# Mutating a minibinder against a ribonuclease H

The target is ribonuclease H from unclassified Candidatus Dependentiae.

Target sequence: MKQLEMFELSQKLPEKATWTLSVDGASRKNPGPAGAGVCLNRGEEPVFCEGFFLGVQTNNEAEYSALLLGLAAAQDFIKPGEKLLIISDSELLVRQVLGMYKVKKPELRVLYERVMVFFPLYKSSIKHVLREKNACADALANKGIDSKNGIPAYLRERTGL

Starting binder sequence: NIDHTEEDLEFFKELRKFLKKKMTEEKIWEFAKEVIPLVIKTKDPREAAFLIQANQVASEILN

This is the structural model for those sequences.
Amino acid sequence: MKQLEMFELSQKLPEKATWTLSVDGASRKNPGPAGAGVCLNRGEEPVFCEGFFLGVQTNNEAEYSALLLGLAAAQDFIKPGEKLLIISDSELLVRQVLGMYKVKKPELRVLYERVMVFFPLYKSSIKHVLREKNACADALANKGIDSKNGIPAYLRERTGL
Amino acid sequence: NIDHTEEDLEFFKELRKFLKKKMTEEKIWEFAKEVIPLVIKTKDPREAAFLIQANQVASEILN
Repeated sequence: MKQLEMFELSQKLPEKATWTLSVDGASRKNPGPAGAGVCLNRGEEPVFCEGFFLGVQTNNEAEYSALLLGLAAAQDFIKPGEKLLIISDSELLVRQVLGMYKVKKPELRVLYERVMVFFPLYKSSIKHVLREKNACADALANKGIDSKNGIPAYLRERTGL
Repeated sequence: NIDHTEEDLEFFKELRKFLKKKMTEEKIWEFAKEVIPLVIKTKDPREAAFLIQANQVASEILN
């Protein structure tokens, strides 16, 4: 079975998860002022929904930073064995996390490697959605830029951001 | 890719056996959480690769 067919199949399989982590990165002038939107829900209940200012990053760096911050924050809420669905509107990020596409840029690879060390903590799957279906995370990312809401110290330490 | 030494490979084999036999799911999860900051802080690519693989052993058992 080819990688593209496996990707499409992985996106279509029904997933029942206790937790949903929606993430989005935004950059104004790629690279430029960037934000991370992170929304963690237990079922339909929002538990951790924050927008963070990332400083200057590309769009792809912001997408990875948002996922990294989300995974780092989730360890305060998710118990061992609970299922996590990760939602991103970055098809590139989703394919790279699934191991279908290599991460070549050095700056992006650092973020990717950090994401991958968190990823095993969770019984997780990752799904690509259209941007319109990720509106909450998108709004949080932009709020992070507009408010200059810095990453709190405990998340900086967990992520190295 | 950094190739692991024969000593490293034996360590991962013993780690997998130890975690499966001696630890609860919760304790394996705590082990994985303790490894993460070490990967974040290290500047040595070989040490990072070793620690990432140790975490992947834990993940294989948890998942």

Every structure and outcome described here is computed rather than measured.

## Asparagine 55 to phenylalanine

If asparagine 55 to phenylalanine is tested, it should come out behind the template, meaning the best design so far, here the starting binder. Asn55, in the binder's third helix, hydrogen-bonds to the backbone of target Val117. A phenyl ring cannot make that bond, which may explain why the mutant has no reliable predicted placement. The template keeps Asn55.

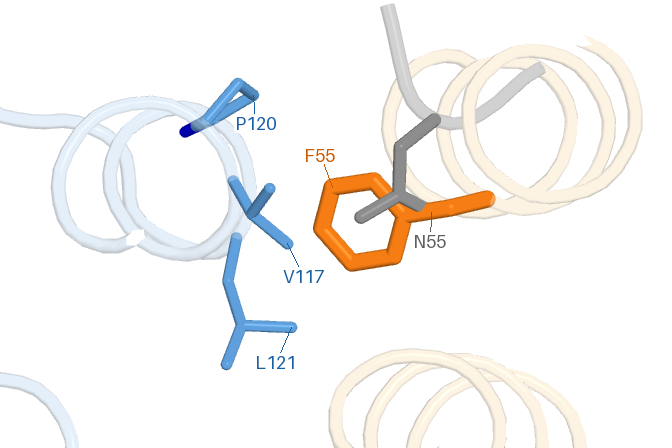
Asparagine 55 to phenylalanine near target Val117, Pro120 and Leu121, with the old side chain gray, the new one orange and target residues blue. In every panel, a dashed line is a polar contact in that particular model; the text goes by what most predictions agree on, which may be fewer bonds.

## Tryptophan 29 to phenylalanine, alanine 32 to arginine

Incorporating tryptophan 29 to phenylalanine and alanine 32 to arginine is predicted to reduce affinity sharply. In the binder's second helix, Trp29 rests against target Pro80 and Leu121 and hydrogen-bonds to the latter's backbone, while Ala32 only grazes Leu121. Phenylalanine gives up the bond, and arginine brings bulk and charge beside a nonpolar surface. The modelled complex becomes uncertain, and either mutation could be responsible. Neither is kept.

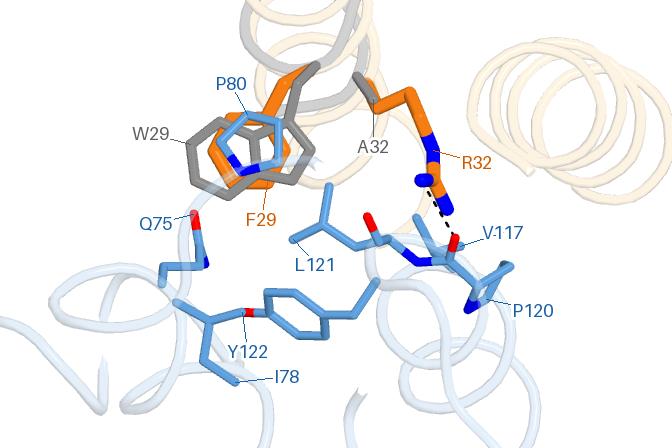
Tryptophan 29 to phenylalanine and alanine 32 to arginine near target Pro80 and Leu121.

## Lysine 33 to methionine, asparagine 55 to tyrosine

With lysine 33 to methionine and asparagine 55 to tyrosine, the binder is predicted to grip the target far worse. Lys33, in the second helix, lies against target Leu121, a contact methionine could plausibly retain, while tyrosine again replaces the binder's small amide at 55 with a ring. No dependable arrangement emerges to separate their effects, and both are dropped.

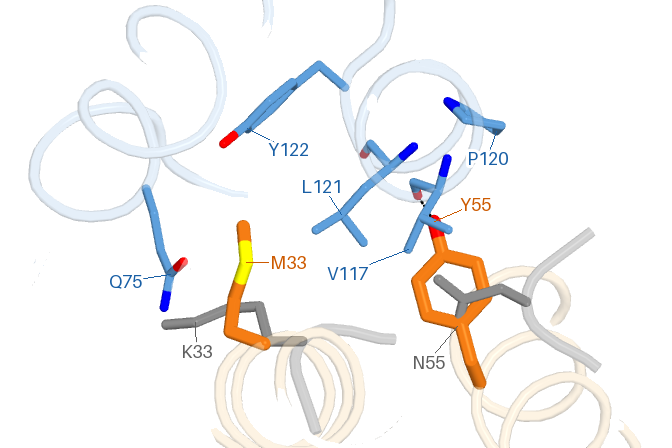
Lysine 33 to methionine and asparagine 55 to tyrosine near target Val117 and Leu121.

## Glutamate 25 to phenylalanine, serine 59 to arginine

Glutamate 25 to phenylalanine with serine 59 to arginine is expected to lower affinity. Binder Glu25, in the second helix, skims target Pro80 and Gly81, and Ser59, in the third, sits against target Pro120. Both replacements are larger and might crowd these contacts, although the mutant's position is too uncertain to tell. The template stands.

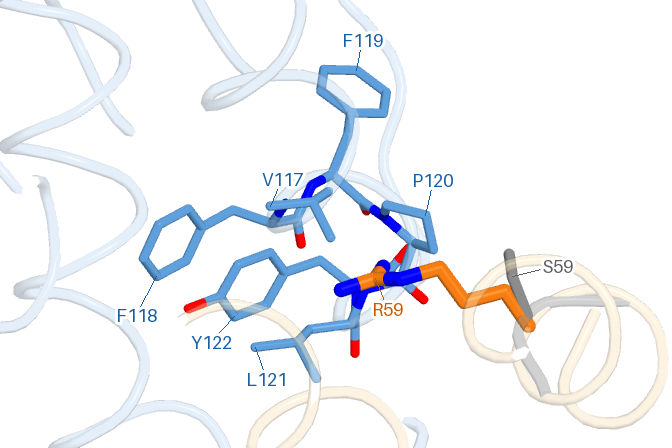
Serine 59 to arginine, laid onto the earlier design's pose, near target Pro120 and Leu121.

## Glutamate 25 to glutamine, valine 39 to alanine

Glutamate 25 to glutamine with valine 39 to alanine essentially leaves predicted binding where it is. Binder Gln25 still brushes target Pro80. Shortening Val39, in the second helix, loosens its contact with target Val117, but binder Ile40 gains target Val117 and Phe118, and binder Trp29 reaches target Ile78, perhaps compensating. Neither mutation is adopted.

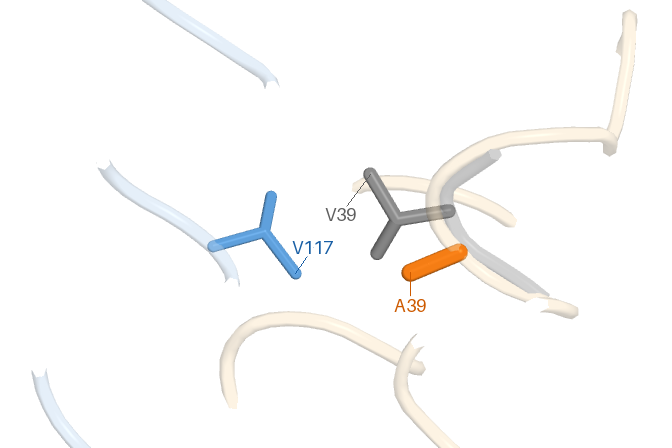
Valine 39 to alanine beside target Val117.

## Glutamate 25 to asparagine, tryptophan 29 to serine

If glutamate 25 to asparagine and tryptophan 29 to serine are tested together, they should come out far behind the template. The binder no longer settles convincingly on the target. Serine offers little surface to cover target Pro80 and Leu121, making it a likelier cause than the peripheral change at binder position 25. Both are discarded.

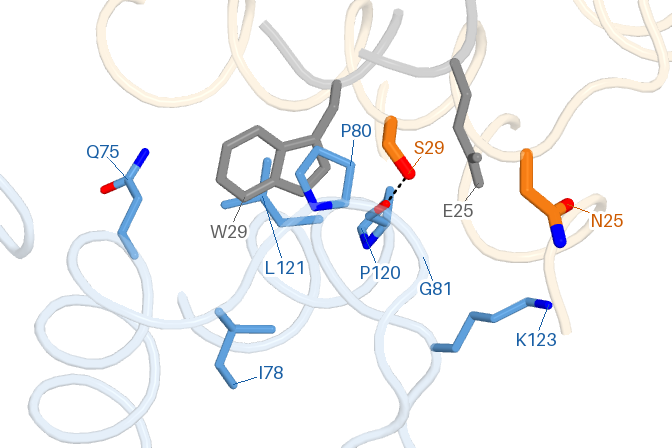
Glutamate 25 to asparagine and tryptophan 29 to serine near target Pro80 and Leu121.

## Alanine 54 to valine, serine 59 to threonine

Incorporating alanine 54 to valine and serine 59 to threonine is predicted to boost affinity. Binder Thr59 keeps the contact with target Pro120, adding a methyl group that may suit the nonpolar proline ring, and binder Ile40 picks up target Phe118. Position 54, in the third helix, has no consistent target contact before or after, so any contribution is probably indirect. Credit belongs to the pair, and this design becomes the template.

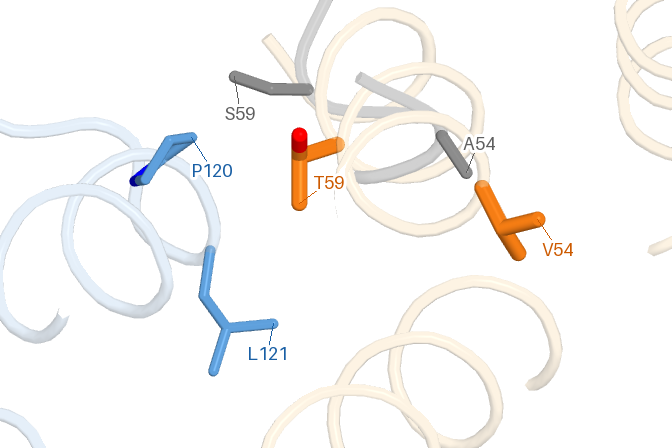
Alanine 54 to valine and serine 59 to threonine, with target Pro120 and Leu121.

## Tryptophan 29 to tyrosine, leucine 62 to threonine

With tryptophan 29 to tyrosine and leucine 62 to threonine, the modelled grip is much worse. In the current template, Trp29 spans target Gln75, Ile78, Pro80 and Leu121. Tyrosine keeps Pro80 and Leu121 but hydrogen-bonds to the backbone of Ile78 instead of Leu121. In the binder's third helix, Thr62 loses leucine's faint contact with target Lys123. These modest shifts do not readily explain so large a drop. The template is retained.

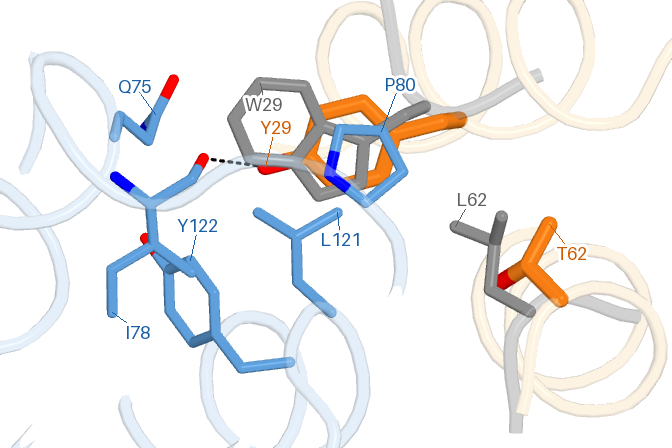
Tryptophan 29 to tyrosine and leucine 62 to threonine, with target Ile78, Pro80 and Leu121.

## Glutamate 25 to leucine, tryptophan 29 to isoleucine

Glutamate 25 to leucine with tryptophan 29 to isoleucine is expected to lower affinity greatly. Both original residues lean on target Pro80, and without them the binder's placement is unresolved. The replacements are hydrophobic, but branched chains may be a poor substitute for a broad, flat ring. Neither is carried forward.

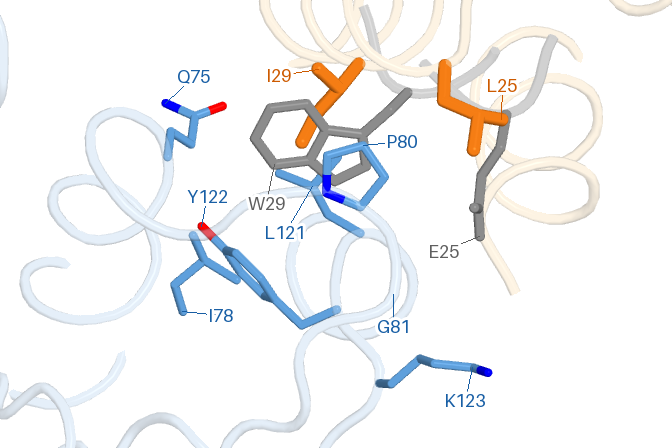
Glutamate 25 to leucine and tryptophan 29 to isoleucine near target Pro80 and Leu121.

## Tryptophan 29 to asparagine, asparagine 55 to methionine

Tryptophan 29 to asparagine with asparagine 55 to methionine pushes predicted binding downward. Binder Asn29 retains only target Pro80, which binder Glu25 releases. Met55 lies against target Val117 and Pro120 but cannot hydrogen-bond to the Val117 backbone. Binder Thr59 gains target Leu121 and binder Leu62 gains Pro80, apparently too little compensation. The template stays.

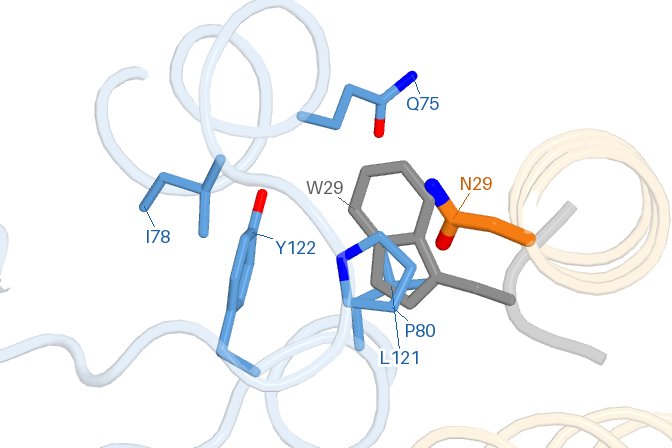
Tryptophan 29 to asparagine near target Ile78, Pro80 and Leu121.

## Isoleucine 36 to methionine, asparagine 63 to tyrosine

If isoleucine 36 to methionine and asparagine 63 to tyrosine are tested, they should finish well behind the template. Ile36, in the binder's second helix, nestles against target Val117 and Phe118, and the terminal Asn63 meets target Lys123. A more flexible chain at the first site or a bulky ring at the second could disturb the fit, but no trustworthy complex is predicted. Both are rejected.

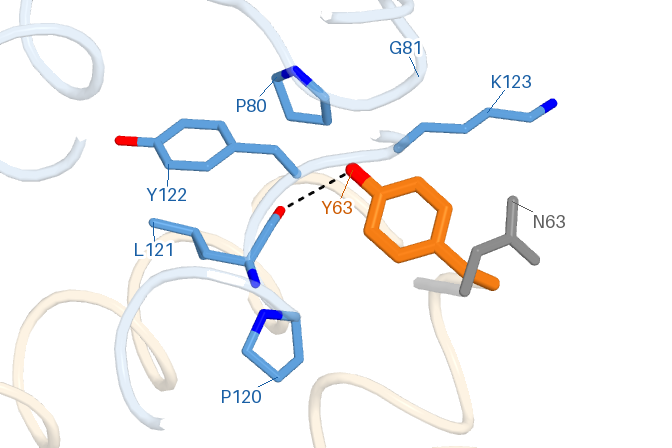
Asparagine 63 to tyrosine near target Pro120 and Lys123.

## Glutamate 26 to alanine, tryptophan 29 to leucine

Incorporating glutamate 26 to alanine and tryptophan 29 to leucine is predicted to reduce affinity. Binder Ala26 loses a glancing contact with target Pro80. Leu29 holds target Pro80 and Leu121 but gives up Gln75, Ile78 and the hydrogen bond. The third helix gains contact with target Glu113 and Val117, while binder Glu25, Lys33 and Ile40 each lose a partner, suggesting that the second helix sits less snugly. The template is unchanged.

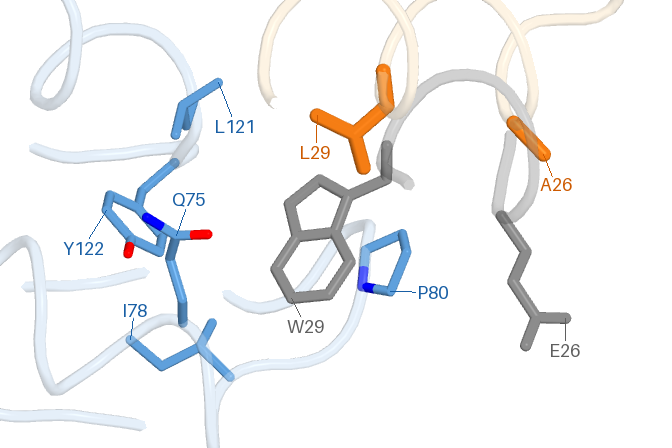
Glutamate 26 to alanine and tryptophan 29 to leucine near target Pro80 and Leu121.

## Glutamate 26 to isoleucine

With glutamate 26 to isoleucine, the binder is predicted to grip about as well as the template. Either side chain only just reaches target Pro80 from the second helix, so its chemistry seems to matter little. Elsewhere, the backbone of binder Leu62 gains a hydrogen bond to target Lys123, while binder Ile40 loses target Phe118. Glu26 remains.

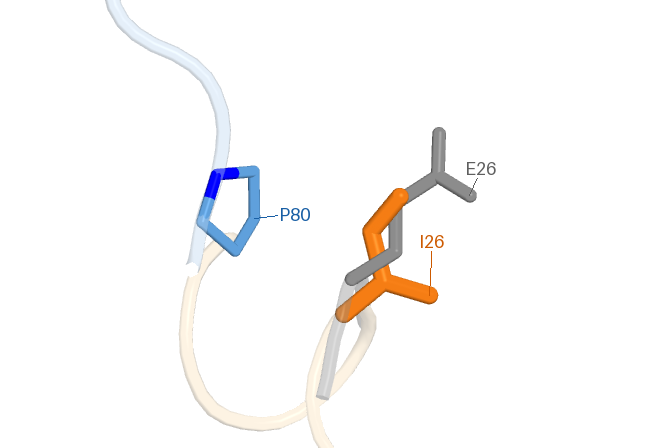
Glutamate 26 to isoleucine beside target Pro80.

## Tryptophan 29 to phenylalanine, isoleucine 52 to valine

Tryptophan 29 to phenylalanine with isoleucine 52 to valine is expected to raise affinity. Binder Phe29 covers target Pro80 and Leu121 without tryptophan's hydrogen bond or its reach to Gln75 and Ile78. Val52, in the third helix, lightly touches target Val117, where isoleucine has no lasting contact. The contacts do not explain the gain, but they show that the bond is dispensable here. This casts suspicion on Arg32 in the earlier Phe29 design, although the templates differ. Both mutations enter the template.

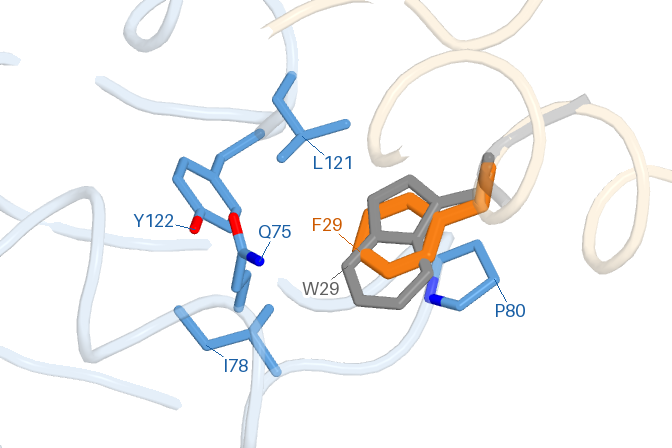
Tryptophan 29 to phenylalanine near target Pro80, Leu121 and Tyr122.

## Isoleucine 40 to phenylalanine

Isoleucine 40 to phenylalanine pushes predicted binding upward. From the binder's second helix, Ile40 meets target Arg114, Phe118 and Thr159. Phenylalanine keeps these and adds Val117 and Arg158, while binder Phe29 gains target Tyr122. The larger ring probably fills the space between the target's helices more completely, and arginine side chains offer good surfaces for an aromatic partner. This single mutation accounts for the gain and joins the template.

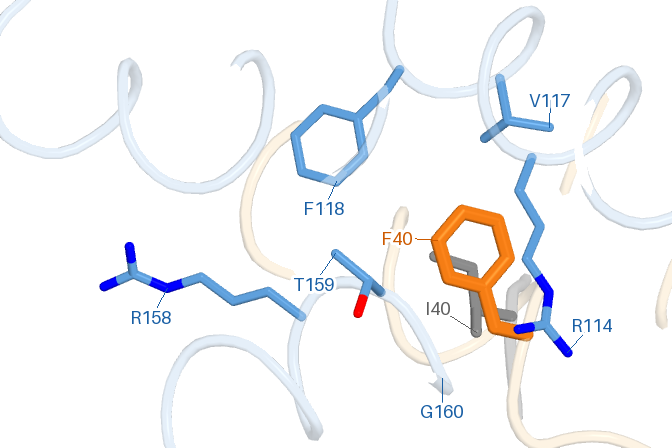
Isoleucine 40 to phenylalanine among target Arg114, Val117, Phe118, Arg158 and Thr159.

## Glutamate 10 to lysine, phenylalanine 40 to isoleucine

If glutamate 10 to lysine and phenylalanine 40 to isoleucine are tested, they should trail the template. Position 10, in the binder's first helix, stays clear of the target with either charge. Ile40 surrenders target Val117 and Arg158, and binder Phe29 loses target Tyr122. Undoing the previous gain is the likely cause, and neither mutation is kept.

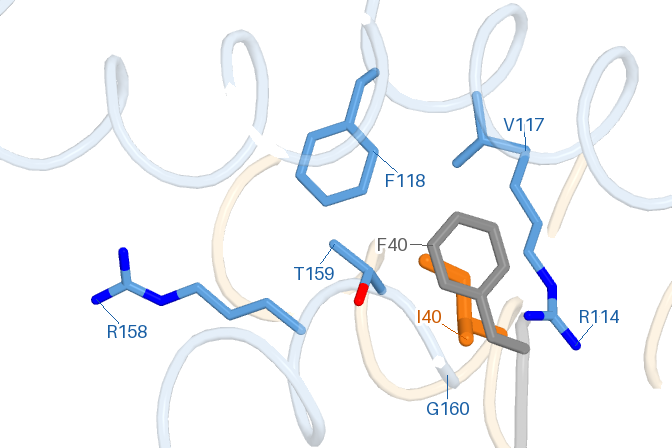
Phenylalanine 40 to isoleucine near target Val117, Phe118 and Arg158.

## Threonine 24 to serine, alanine 48 to lysine

Incorporating threonine 24 to serine and alanine 48 to lysine is predicted to leave affinity much the same. Neither binder position, 24 in a loop or 48 in the third helix, engages the target before or after, which plausibly explains the tolerance. The template carries on without them.

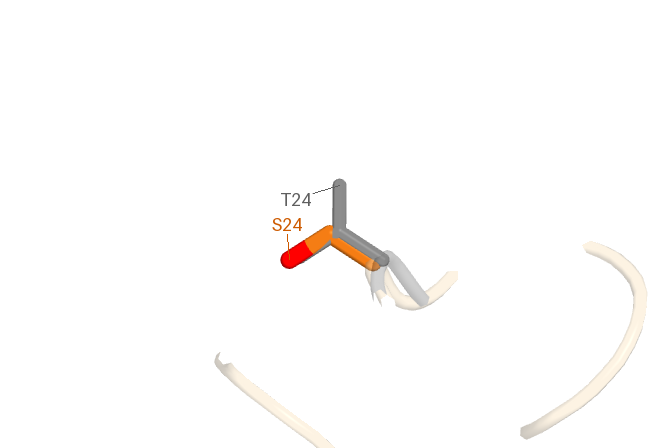
Threonine 24 to serine, with no target residue close enough to be drawn.

## Histidine 4 to phenylalanine, phenylalanine 40 to isoleucine

With histidine 4 to phenylalanine and phenylalanine 40 to isoleucine, the predicted grip is worse. Position 4, in the binder's opening loop, makes no stable target contact with either residue. Ile40 again falls short of target Val117 and Arg158, reinforcing the case for a ring there. The template keeps His4 and Phe40.

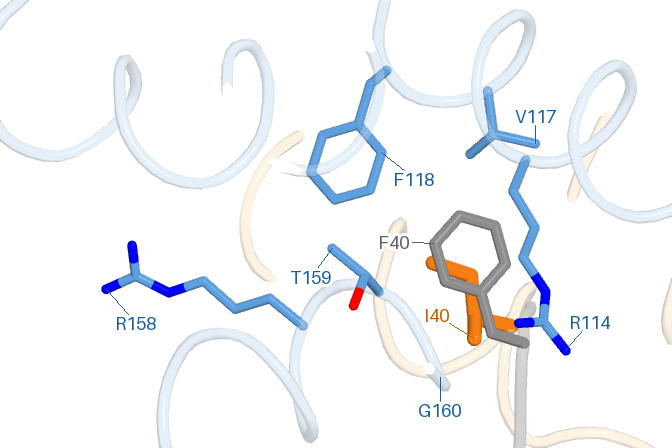
Phenylalanine 40 to isoleucine near target Arg114, Val117 and Arg158.

## Lysine 33 to tyrosine

Lysine 33 to tyrosine in the binder is expected to lower affinity steeply. Tyrosine keeps lysine's contacts with target Gln75 and Leu121, adds Phe118 and Tyr122, and hydrogen-bonds to Tyr122. Binder Phe29 and Thr59 also gain target Lys79 and Leu121, respectively. Yet binder Ile36, Val39 and Asn63 lose target Leu121, Val117 and Lys123, in that order. The ring may wedge the binder out of position, enriching one site at the expense of others. Lys33 stays.

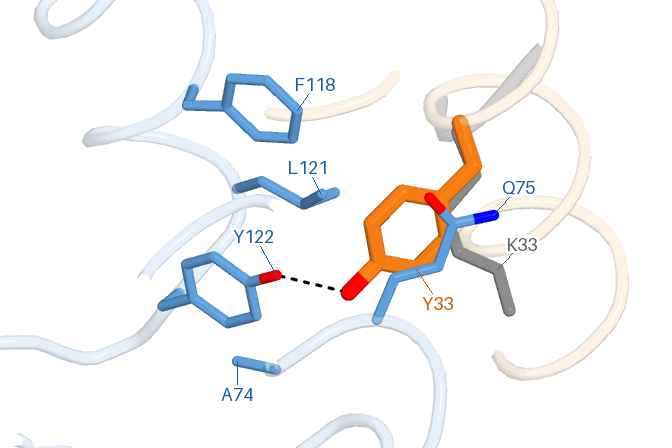
Lysine 33 to tyrosine near target Gln75, Phe118, Leu121 and Tyr122.

## The final design and what the target favors

The best design carries tryptophan 29 to phenylalanine, isoleucine 40 to phenylalanine, isoleucine 52 to valine, alanine 54 to valine and serine 59 to threonine. It is predicted to bind far better than the starting binder, with a confidently modelled interface.

Final binder sequence: NIDHTEEDLEFFKELRKFLKKKMTEEKIFEFAKEVIPLVFKTKDPREAAFLVQVNQVATEILN

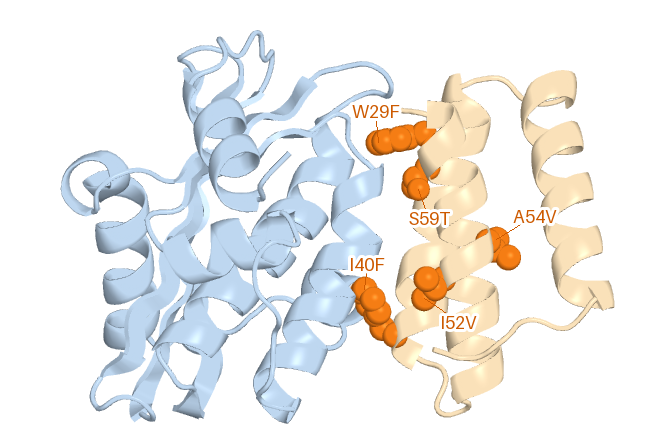
The whole final complex, with the target pale blue, the binder pale orange and side chains that differ from the start as orange spheres.

The predictions favor a largely hydrophobic second helix laid across target Val117, Phe118 and Leu121. The best-supported choice is phenylalanine at binder position 40, reaching toward target Arg114, Arg158 and Thr159. Phenylalanine at 29, introduced with Val52, covers target Pro80, Leu121 and Tyr122. Between these rings, the binder retains the slender Lys33 against target Gln75 and Leu121, Ile36 on the central nonpolar patch, and Val39, which seems less critical. At the edge, binder Glu25 rests on target Pro80.

Along the third helix and terminus, the predictions favor compact polar side chains: Asn55 bonding to the backbone of target Val117, Thr59 (introduced with Val54) against target Pro120, and Asn63 bonding to the backbones of target Pro120 and Lys123.

They disfavor tyrosine at binder position 33 and phenylalanine at 55, and prefer more than isoleucine's reach at 40. On the weaker evidence of paired mutations, they also argue against polar or aliphatic residues at 29, arginine at 32 or 59, methionine at 33, 36 or 55, and tyrosine at 29, 55 or 63.